Reading a binder interface one substitution at a time: a minibinder against DprA-like DNA processing chain A

The target is DprA-like DNA processing chain A, from a protein family known for handling incoming DNA during bacterial transformation. Everything reported here, structures and outcomes alike, is computed; none of it has been measured in a laboratory.

Target sequence: MKAQDAELAAWLKTNPAFVLGVTGSRGWTRRSSVWVPLTRMLRHHRRLVVRNGKARRGADRHVSDWAERFPDHLVLEDPHPADWGRHGNQAGFLRNQEMVDAGMDALMAWALPCEKKAPWCPPGEHPTHGTFDCVEKARAAGIPIHFSPEGMSW

Starting binder, 86 residues: MEDLAQILGFKNGDTIFEKFFYLVMDFKENKIMSDKGISKLIKYIIIFIKLLKSSNDSDDREIYIFLIILAFNIVYEAVKKKKKKQ

In its modelled pose, the binder lays two helices across the target. On helix 2, F17 and F21 reach the target's F70, and F21 also meets T39, L42 and R43. Nearby, Y22 hydrogen-bonds to the target's H73, and E29 forms a salt bridge with R46. At the other end, D57, D59, D60 and E62 gather around the target's R30, R31 and S32, while I63 and F66 continue along the helix that carries W35, V36, T39 and R40. Each mutant below is compared with the reference, meaning the best design so far.

The first mutant is K11E+D57S. In the reference, K11 lies against the target's R69, and D57 forms a salt bridge with R31. The K11E+D57S mutant shows poorer predicted binding, so the reference stays. Neither new side chain is placed reliably. A likely reason is the loss of an acid beside an arginine, though the pair cannot be separated.

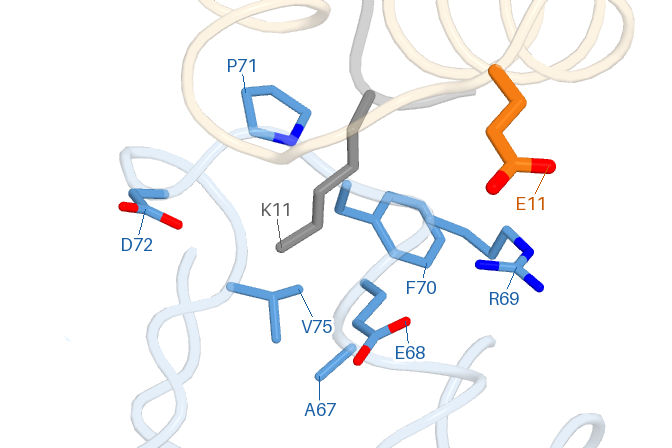
K11E on the binder, with the old side chain in gray, the new one in orange and target residues including R69, F70 and D72 in blue. Only one of the repeated predictions is pictured each time, with dashes for its possible hydrogen bonds; the text goes by what most predictions agree on, which may be fewer bonds.

Next comes Q6Y+D59H. Q6 has no steady contact with the target, whereas D59 touches R30, R31 and S32 and hydrogen-bonds to S32 and to the backbone of R31. Q6Y+D59H on the binder: predicted binding is down against the reference, which is kept. Neither new residue has a dependable position. Histidine lacks aspartate's full negative charge, which probably suits two arginines less well.

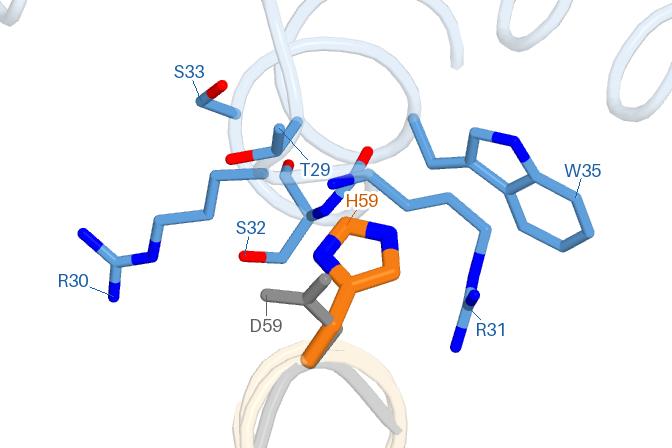
D59H on the binder, shown with the target's R30, R31 and S32.

The D60E mutant changes one residue, whose aspartate forms a salt bridge with the target's R31. With D60E adopted, the binder is predicted to hold the target more loosely, and the reference stands. The glutamate is not placed with confidence. Since the charge is unchanged, the longer side chain may simply fit this spot less well.

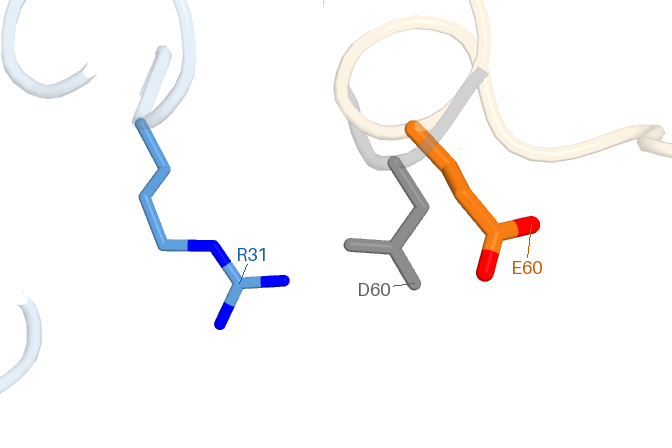
D60E on the binder, shown with the target's R31.

E18M replaces a helix 2 glutamate that rests against the target's P71. The E18M mutant shows essentially unchanged predicted binding, and the reference is not replaced. M18 still rests against P71. The negative charge seems to contribute little here, as might be expected beside an uncharged proline.

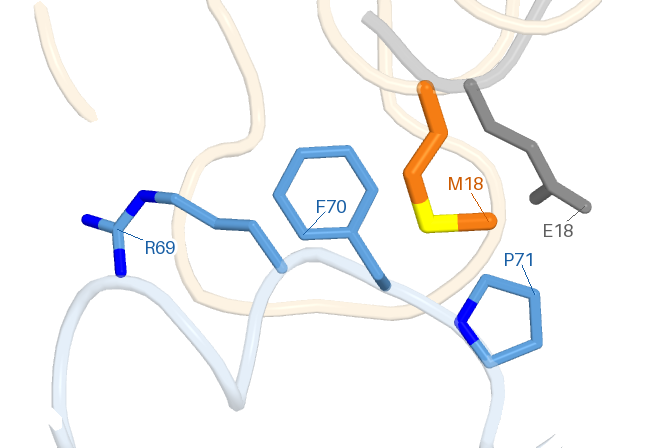
E18M on the binder, shown with the target's R69, F70 and P71.

The E18S+E29N mutant revisits position 18 and also changes E29, which forms the salt bridge with the target's R46. E18S+E29N on the binder: predicted binding is up against the reference, and this mutant becomes the new reference. S18 now touches both F70 and P71, and N29 hydrogen-bonds to R46. The pose also shifts, letting the binder's T15 touch R69 and hydrogen-bond to its backbone. The small serine may allow a closer approach, but the gain belongs to the pair.

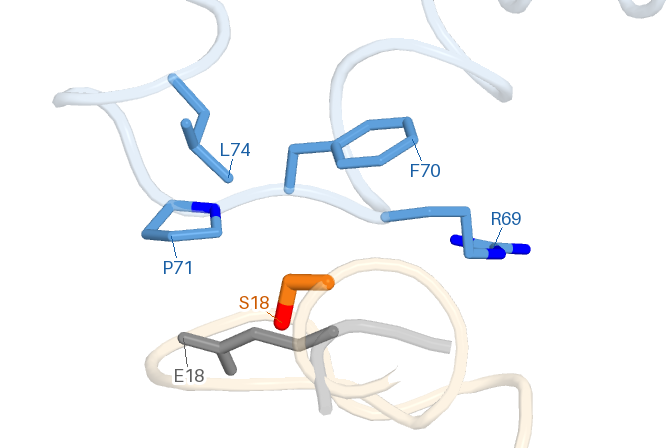
E18S on the binder, shown with the target's R69, F70, P71 and L74.

K28P+D60N is built on that design. K28 lies along the target's R43 and R46, with its positive charge close to that of R46, and D60 keeps its salt bridge with R31. With K28P+D60N adopted, the binder is predicted to hold the target far more loosely, so the reference stays. Neither replacement is placed reliably. Proline tends to disrupt a helix, and asparagine gives up the charge facing R31; either could contribute.

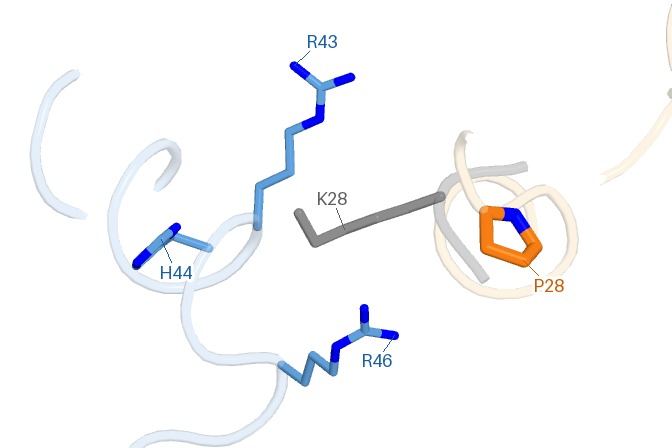
K28P on the binder, shown with the target's R43, H44 and R46.

F66Y alters a helix 4 phenylalanine that sits against the target's V36, T39 and R40. The F66Y mutant shows far better predicted binding and becomes the new reference. Y66 touches the same three residues, so the contacts do not explain the size of the gain. Tyrosine keeps the aromatic ring and adds a polar hydroxyl, which may suit a surface that is partly greasy and partly polar.

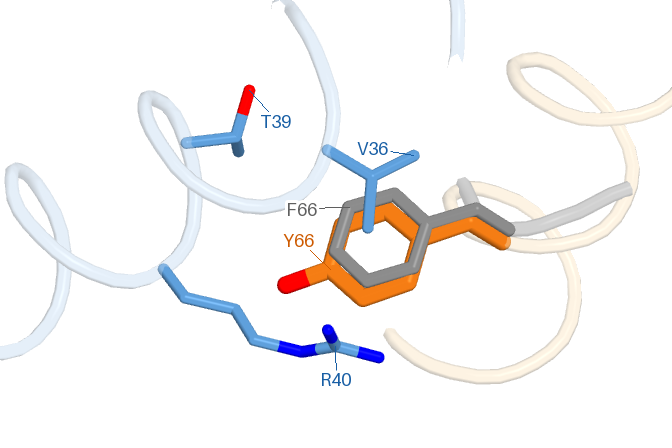
F66Y on the binder, shown with the target's V36, T39 and R40.

D59W returns to the aspartate that touches R30, R31 and S32, and that now hydrogen-bonds to S32 and to the backbone of both R31 and S32. D59W on the binder: predicted binding is far down against the reference, which is retained. The tryptophan has no dependable position. A large, uncharged ring probably makes a poor substitute for a small acid beside two arginines.

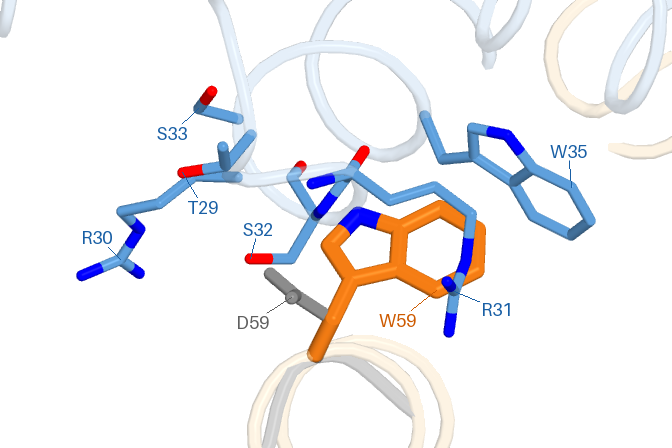
D59W on the binder, shown with the target's R30, R31, S32 and W35.

L8S+K11Y+F21E changes three residues. L8 touches the target's Q4, L76 and P79. K11 now has a salt bridge with D72, side-chain hydrogen bonds to the backbone of F70 and V75, and backbone hydrogen bonding with D72. F21 lies against L42, R43 and F70. With all three adopted, the binder is predicted to hold the target far more loosely, and the reference stands. None of the new side chains is placed reliably. Greasy contacts and a lysine's charge are given up together, so the loss cannot be assigned to one substitution.

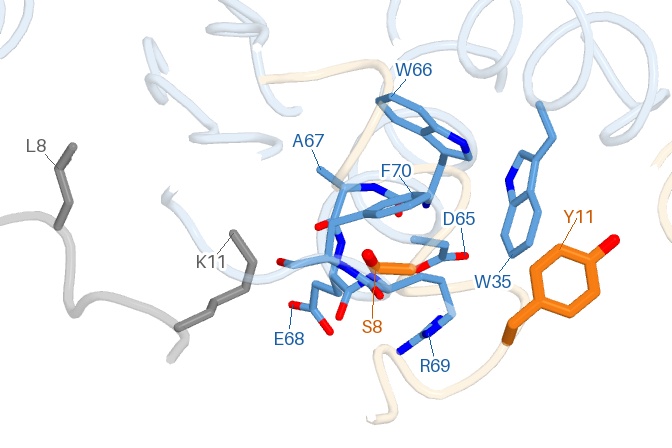
K11Y and L8S on the binder, shown with target residues including E68, R69 and F70.

L70F+N73D+K80I works further along helix 4. L70 touches the target's R43, while N73 and K80 make no steady contact. The L70F+N73D+K80I mutant shows better predicted binding and becomes the new reference. F70 on the binder still touches R43, and D73 adds a salt bridge with it, while I80 remains without contact. Elsewhere, Y22 gains contact with the target's P71 as S18 loses it. An added acid beside an arginine is a plausible help, but the three changes are not tested apart.

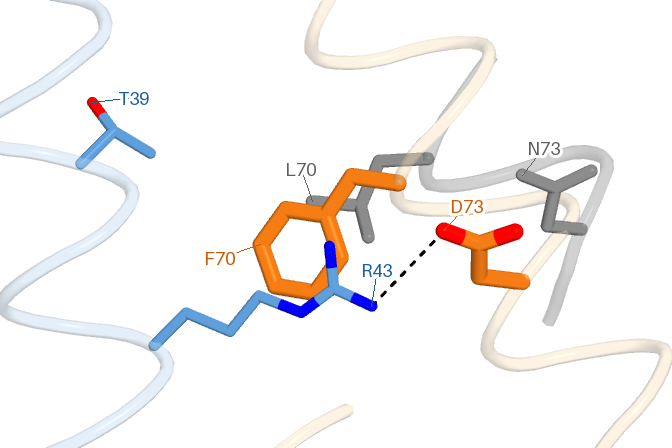
L70F and N73D on the binder, shown with the target's T39 and R43.

K28L+D59Q+V79L is the next mutant. K28 lies against the target's R46, D59 keeps its contacts with R30, R31 and S32, and V79 has no steady contact. K28L+D59Q+V79L on the binder: predicted binding is far down against the reference, which does not change. None of the three new residues is placed with confidence. Glutamine is polar but uncharged, so the loss of charge at position 59 is one likely contributor.

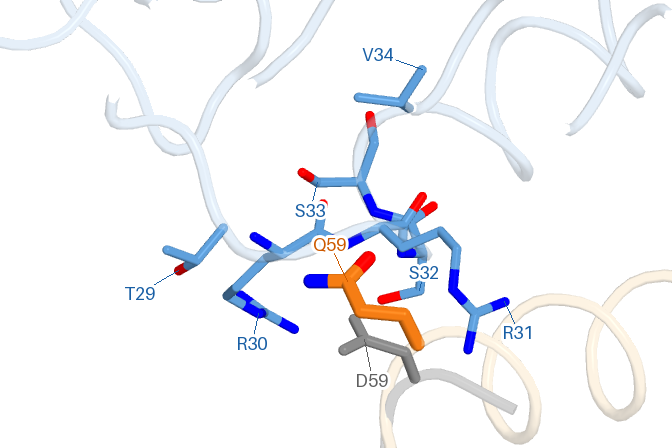
D59Q on the binder, as part of a triple mutant, shown with the target's R30, R31 and S32.

F21V+K28L+Y66E touches three sites. F21 meets the target's T39, L42, R43 and F70; K28 rests on R46; Y66 lies against V36 and T39. With these adopted, the binder is predicted to hold the target far more loosely, and the reference remains. E66 gains a salt bridge with R40, but the pose shifts, V21 keeps only F70 from its old partners while meeting P71, and T15 loses its contacts with R69. The new salt bridge evidently does not make up for the other changes, perhaps because two aromatic rings are gone.

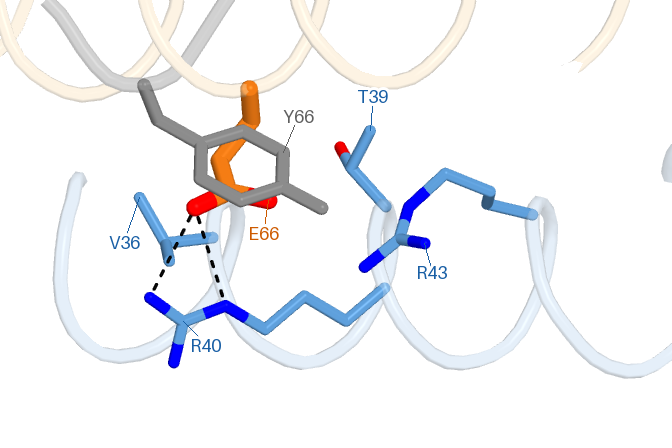
Y66E on the binder, shown with the target's V36, T39, R40 and R43.

L4F+F21L+F70M combines L4, which has no steady contact, with F21 in its four-residue patch and the binder's F70 against the target's R43. The L4F+F21L+F70M mutant shows far poorer predicted binding, so the reference is kept. L21 retains R43 and F70 but loses T39 and L42, and D73 loses its salt bridge with R43. Leucine is greasy but smaller and not aromatic, which may leave the patch less well covered.

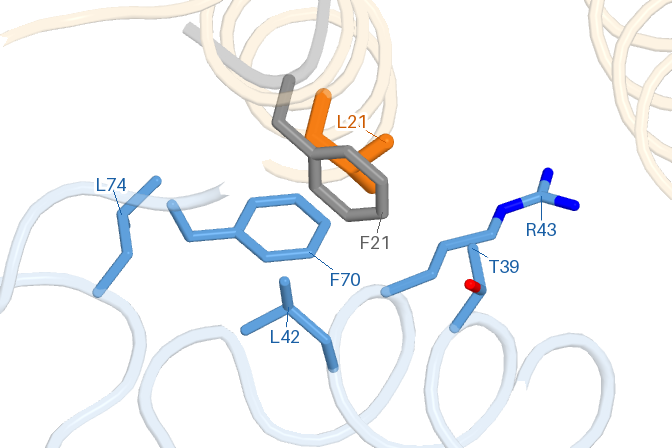
F21L on the binder, shown with the target's T39, L42, R43 and F70.

D59Q is now tried alone, with the aspartate's contacts to R30, R31 and S32 as before. D59Q on the binder: predicted binding is far down against the reference, which holds. The glutamine is not reliably placed. With nothing else altered, the loss traces to this substitution, and the missing negative charge is the likeliest reason.

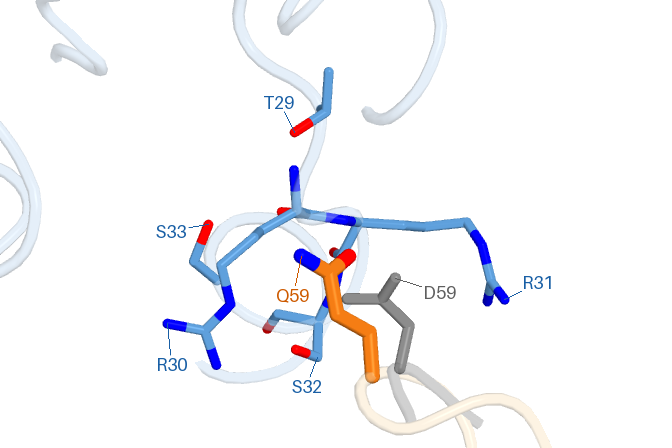
D59Q on the binder as a single substitution, shown with the target's R30, R31 and S32.

D59Q+I69E pairs the same change with one at I69, which has no steady contact. With both adopted, the binder is predicted to hold the target far more loosely, and the reference stays. This time Q59 is placed: it touches R30, R31 and S32 and hydrogen-bonds to the backbone of R31 and S32. E69 finds no partner, and S18 and Y22 each lose a contact. Similar contacts without the charge do not appear to be enough.

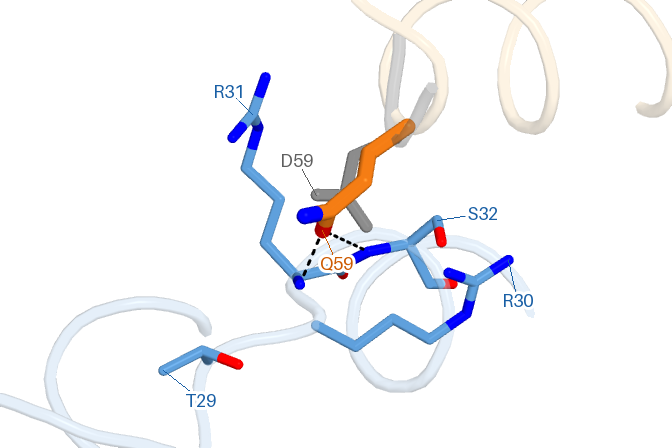
D59Q on the binder, paired with I69E, shown with the target's R30, R31 and S32.

Y22T+D59Q keeps the glutamine and also changes Y22, which touches the target's P71 and L74 and hydrogen-bonds to H73. The Y22T+D59Q mutant shows far poorer predicted binding, and the reference stands. Q59 again makes most of the aspartate's contacts, while T22 retains only a marginal touch on L74. The small threonine probably cannot cover what tyrosine did, though D59Q alone already costs a great deal.

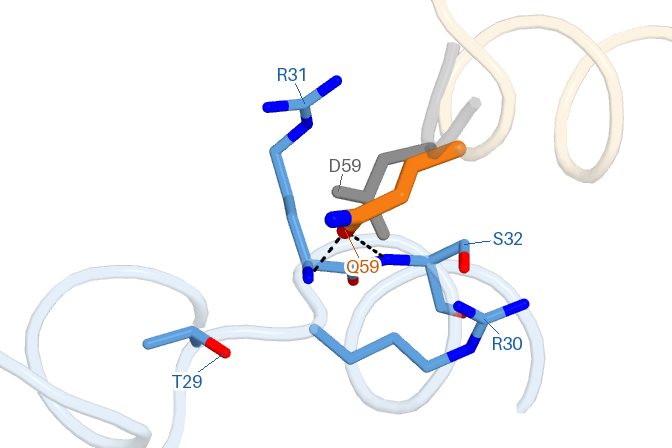
D59Q on the binder, paired with Y22T, shown with the target's R30, R31 and S32.

F21V is tested by itself, replacing the phenylalanine that meets T39, L42, R43 and F70. F21V on the binder: predicted binding is far down against the reference, which is unchanged. The valine has no dependable position. Because this is a single change, the loss belongs to it, probably because valine is too small to fill the place of an aromatic ring.

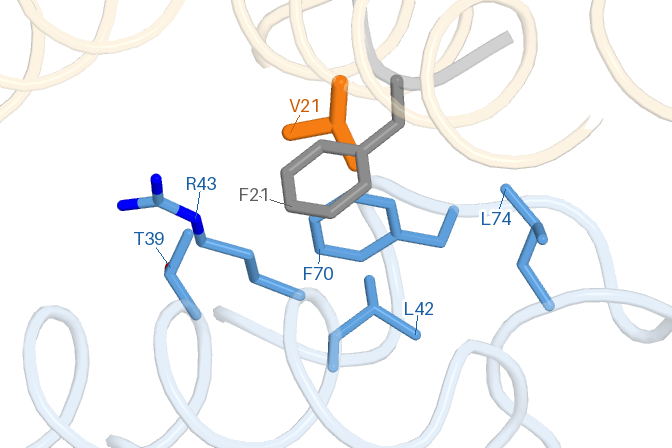
F21V on the binder, shown with the target's T39, L42, R43 and F70.

S18V+M25L+D59M alters S18, which touches the target's F70; M25, which touches R46; and D59 with its usual partners. With all three adopted, the binder is predicted to hold the target far more loosely, and the reference is retained. None of the new side chains is placed reliably. Methionine brings no charge to the two arginines, which fits the other results at position 59, but the shares of the other two changes remain unknown.

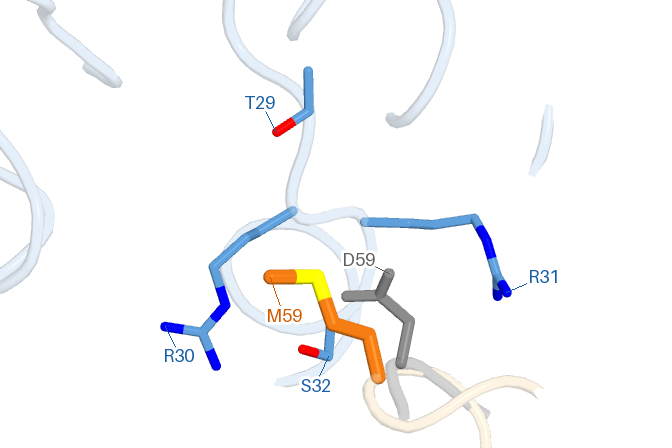
D59M on the binder, shown with the target's R30, R31 and S32.

The overall best is therefore the mutant that took in L70F+N73D+K80I, on top of E18S+E29N and F66Y. It is predicted to bind far better than the starting design.

Final binder: MEDLAQILGFKNGDTIFSKFFYLVMDFKNNKIMSDKGISKLIKYIIIFIKLLKSSNDSDDREIYIYLIIFAFDIVYEAVIKKKKKQ

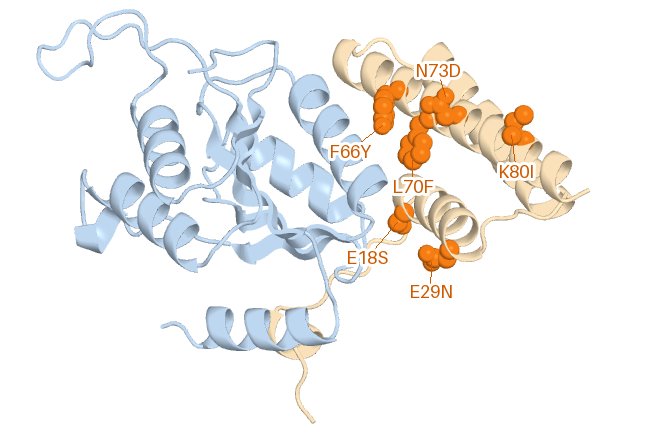
The whole final complex, with the target in pale blue, the binder in pale orange and the side chains that differ from the start as orange spheres.

What does this target want from a binder? The predictions favor a small acid at position 59, facing the target's R30, R31 and S32. Histidine, tryptophan, glutamine and methionine all accompany losses there, and glutamine does so alone. They also favor aspartate at 60, opposite R31: glutamate alone is poorer, and asparagine fares badly alongside K28P.

Position 21 calls for a large aromatic side chain over T39, L42, R43 and F70. Valine alone is far worse, and leucine and glutamate appear only in losing combinations. Position 66 favors tyrosine over phenylalanine against V36 and T39; glutamate there was tried only with other changes, and that mutant fared badly.

Other lessons are softer. Serine at 18 and asparagine at 29 help as a pair, as do phenylalanine at 70, aspartate at 73 and isoleucine at 80 as a trio. Keeping K11, Y22 and K28 looks prudent, since every mutant that changes them does worse, but none was changed alone. Above all, avoid removing negative charge near R30 and R31 or shrinking the aromatic residue at 21, and do not count on one new salt bridge to repay lost contacts elsewhere.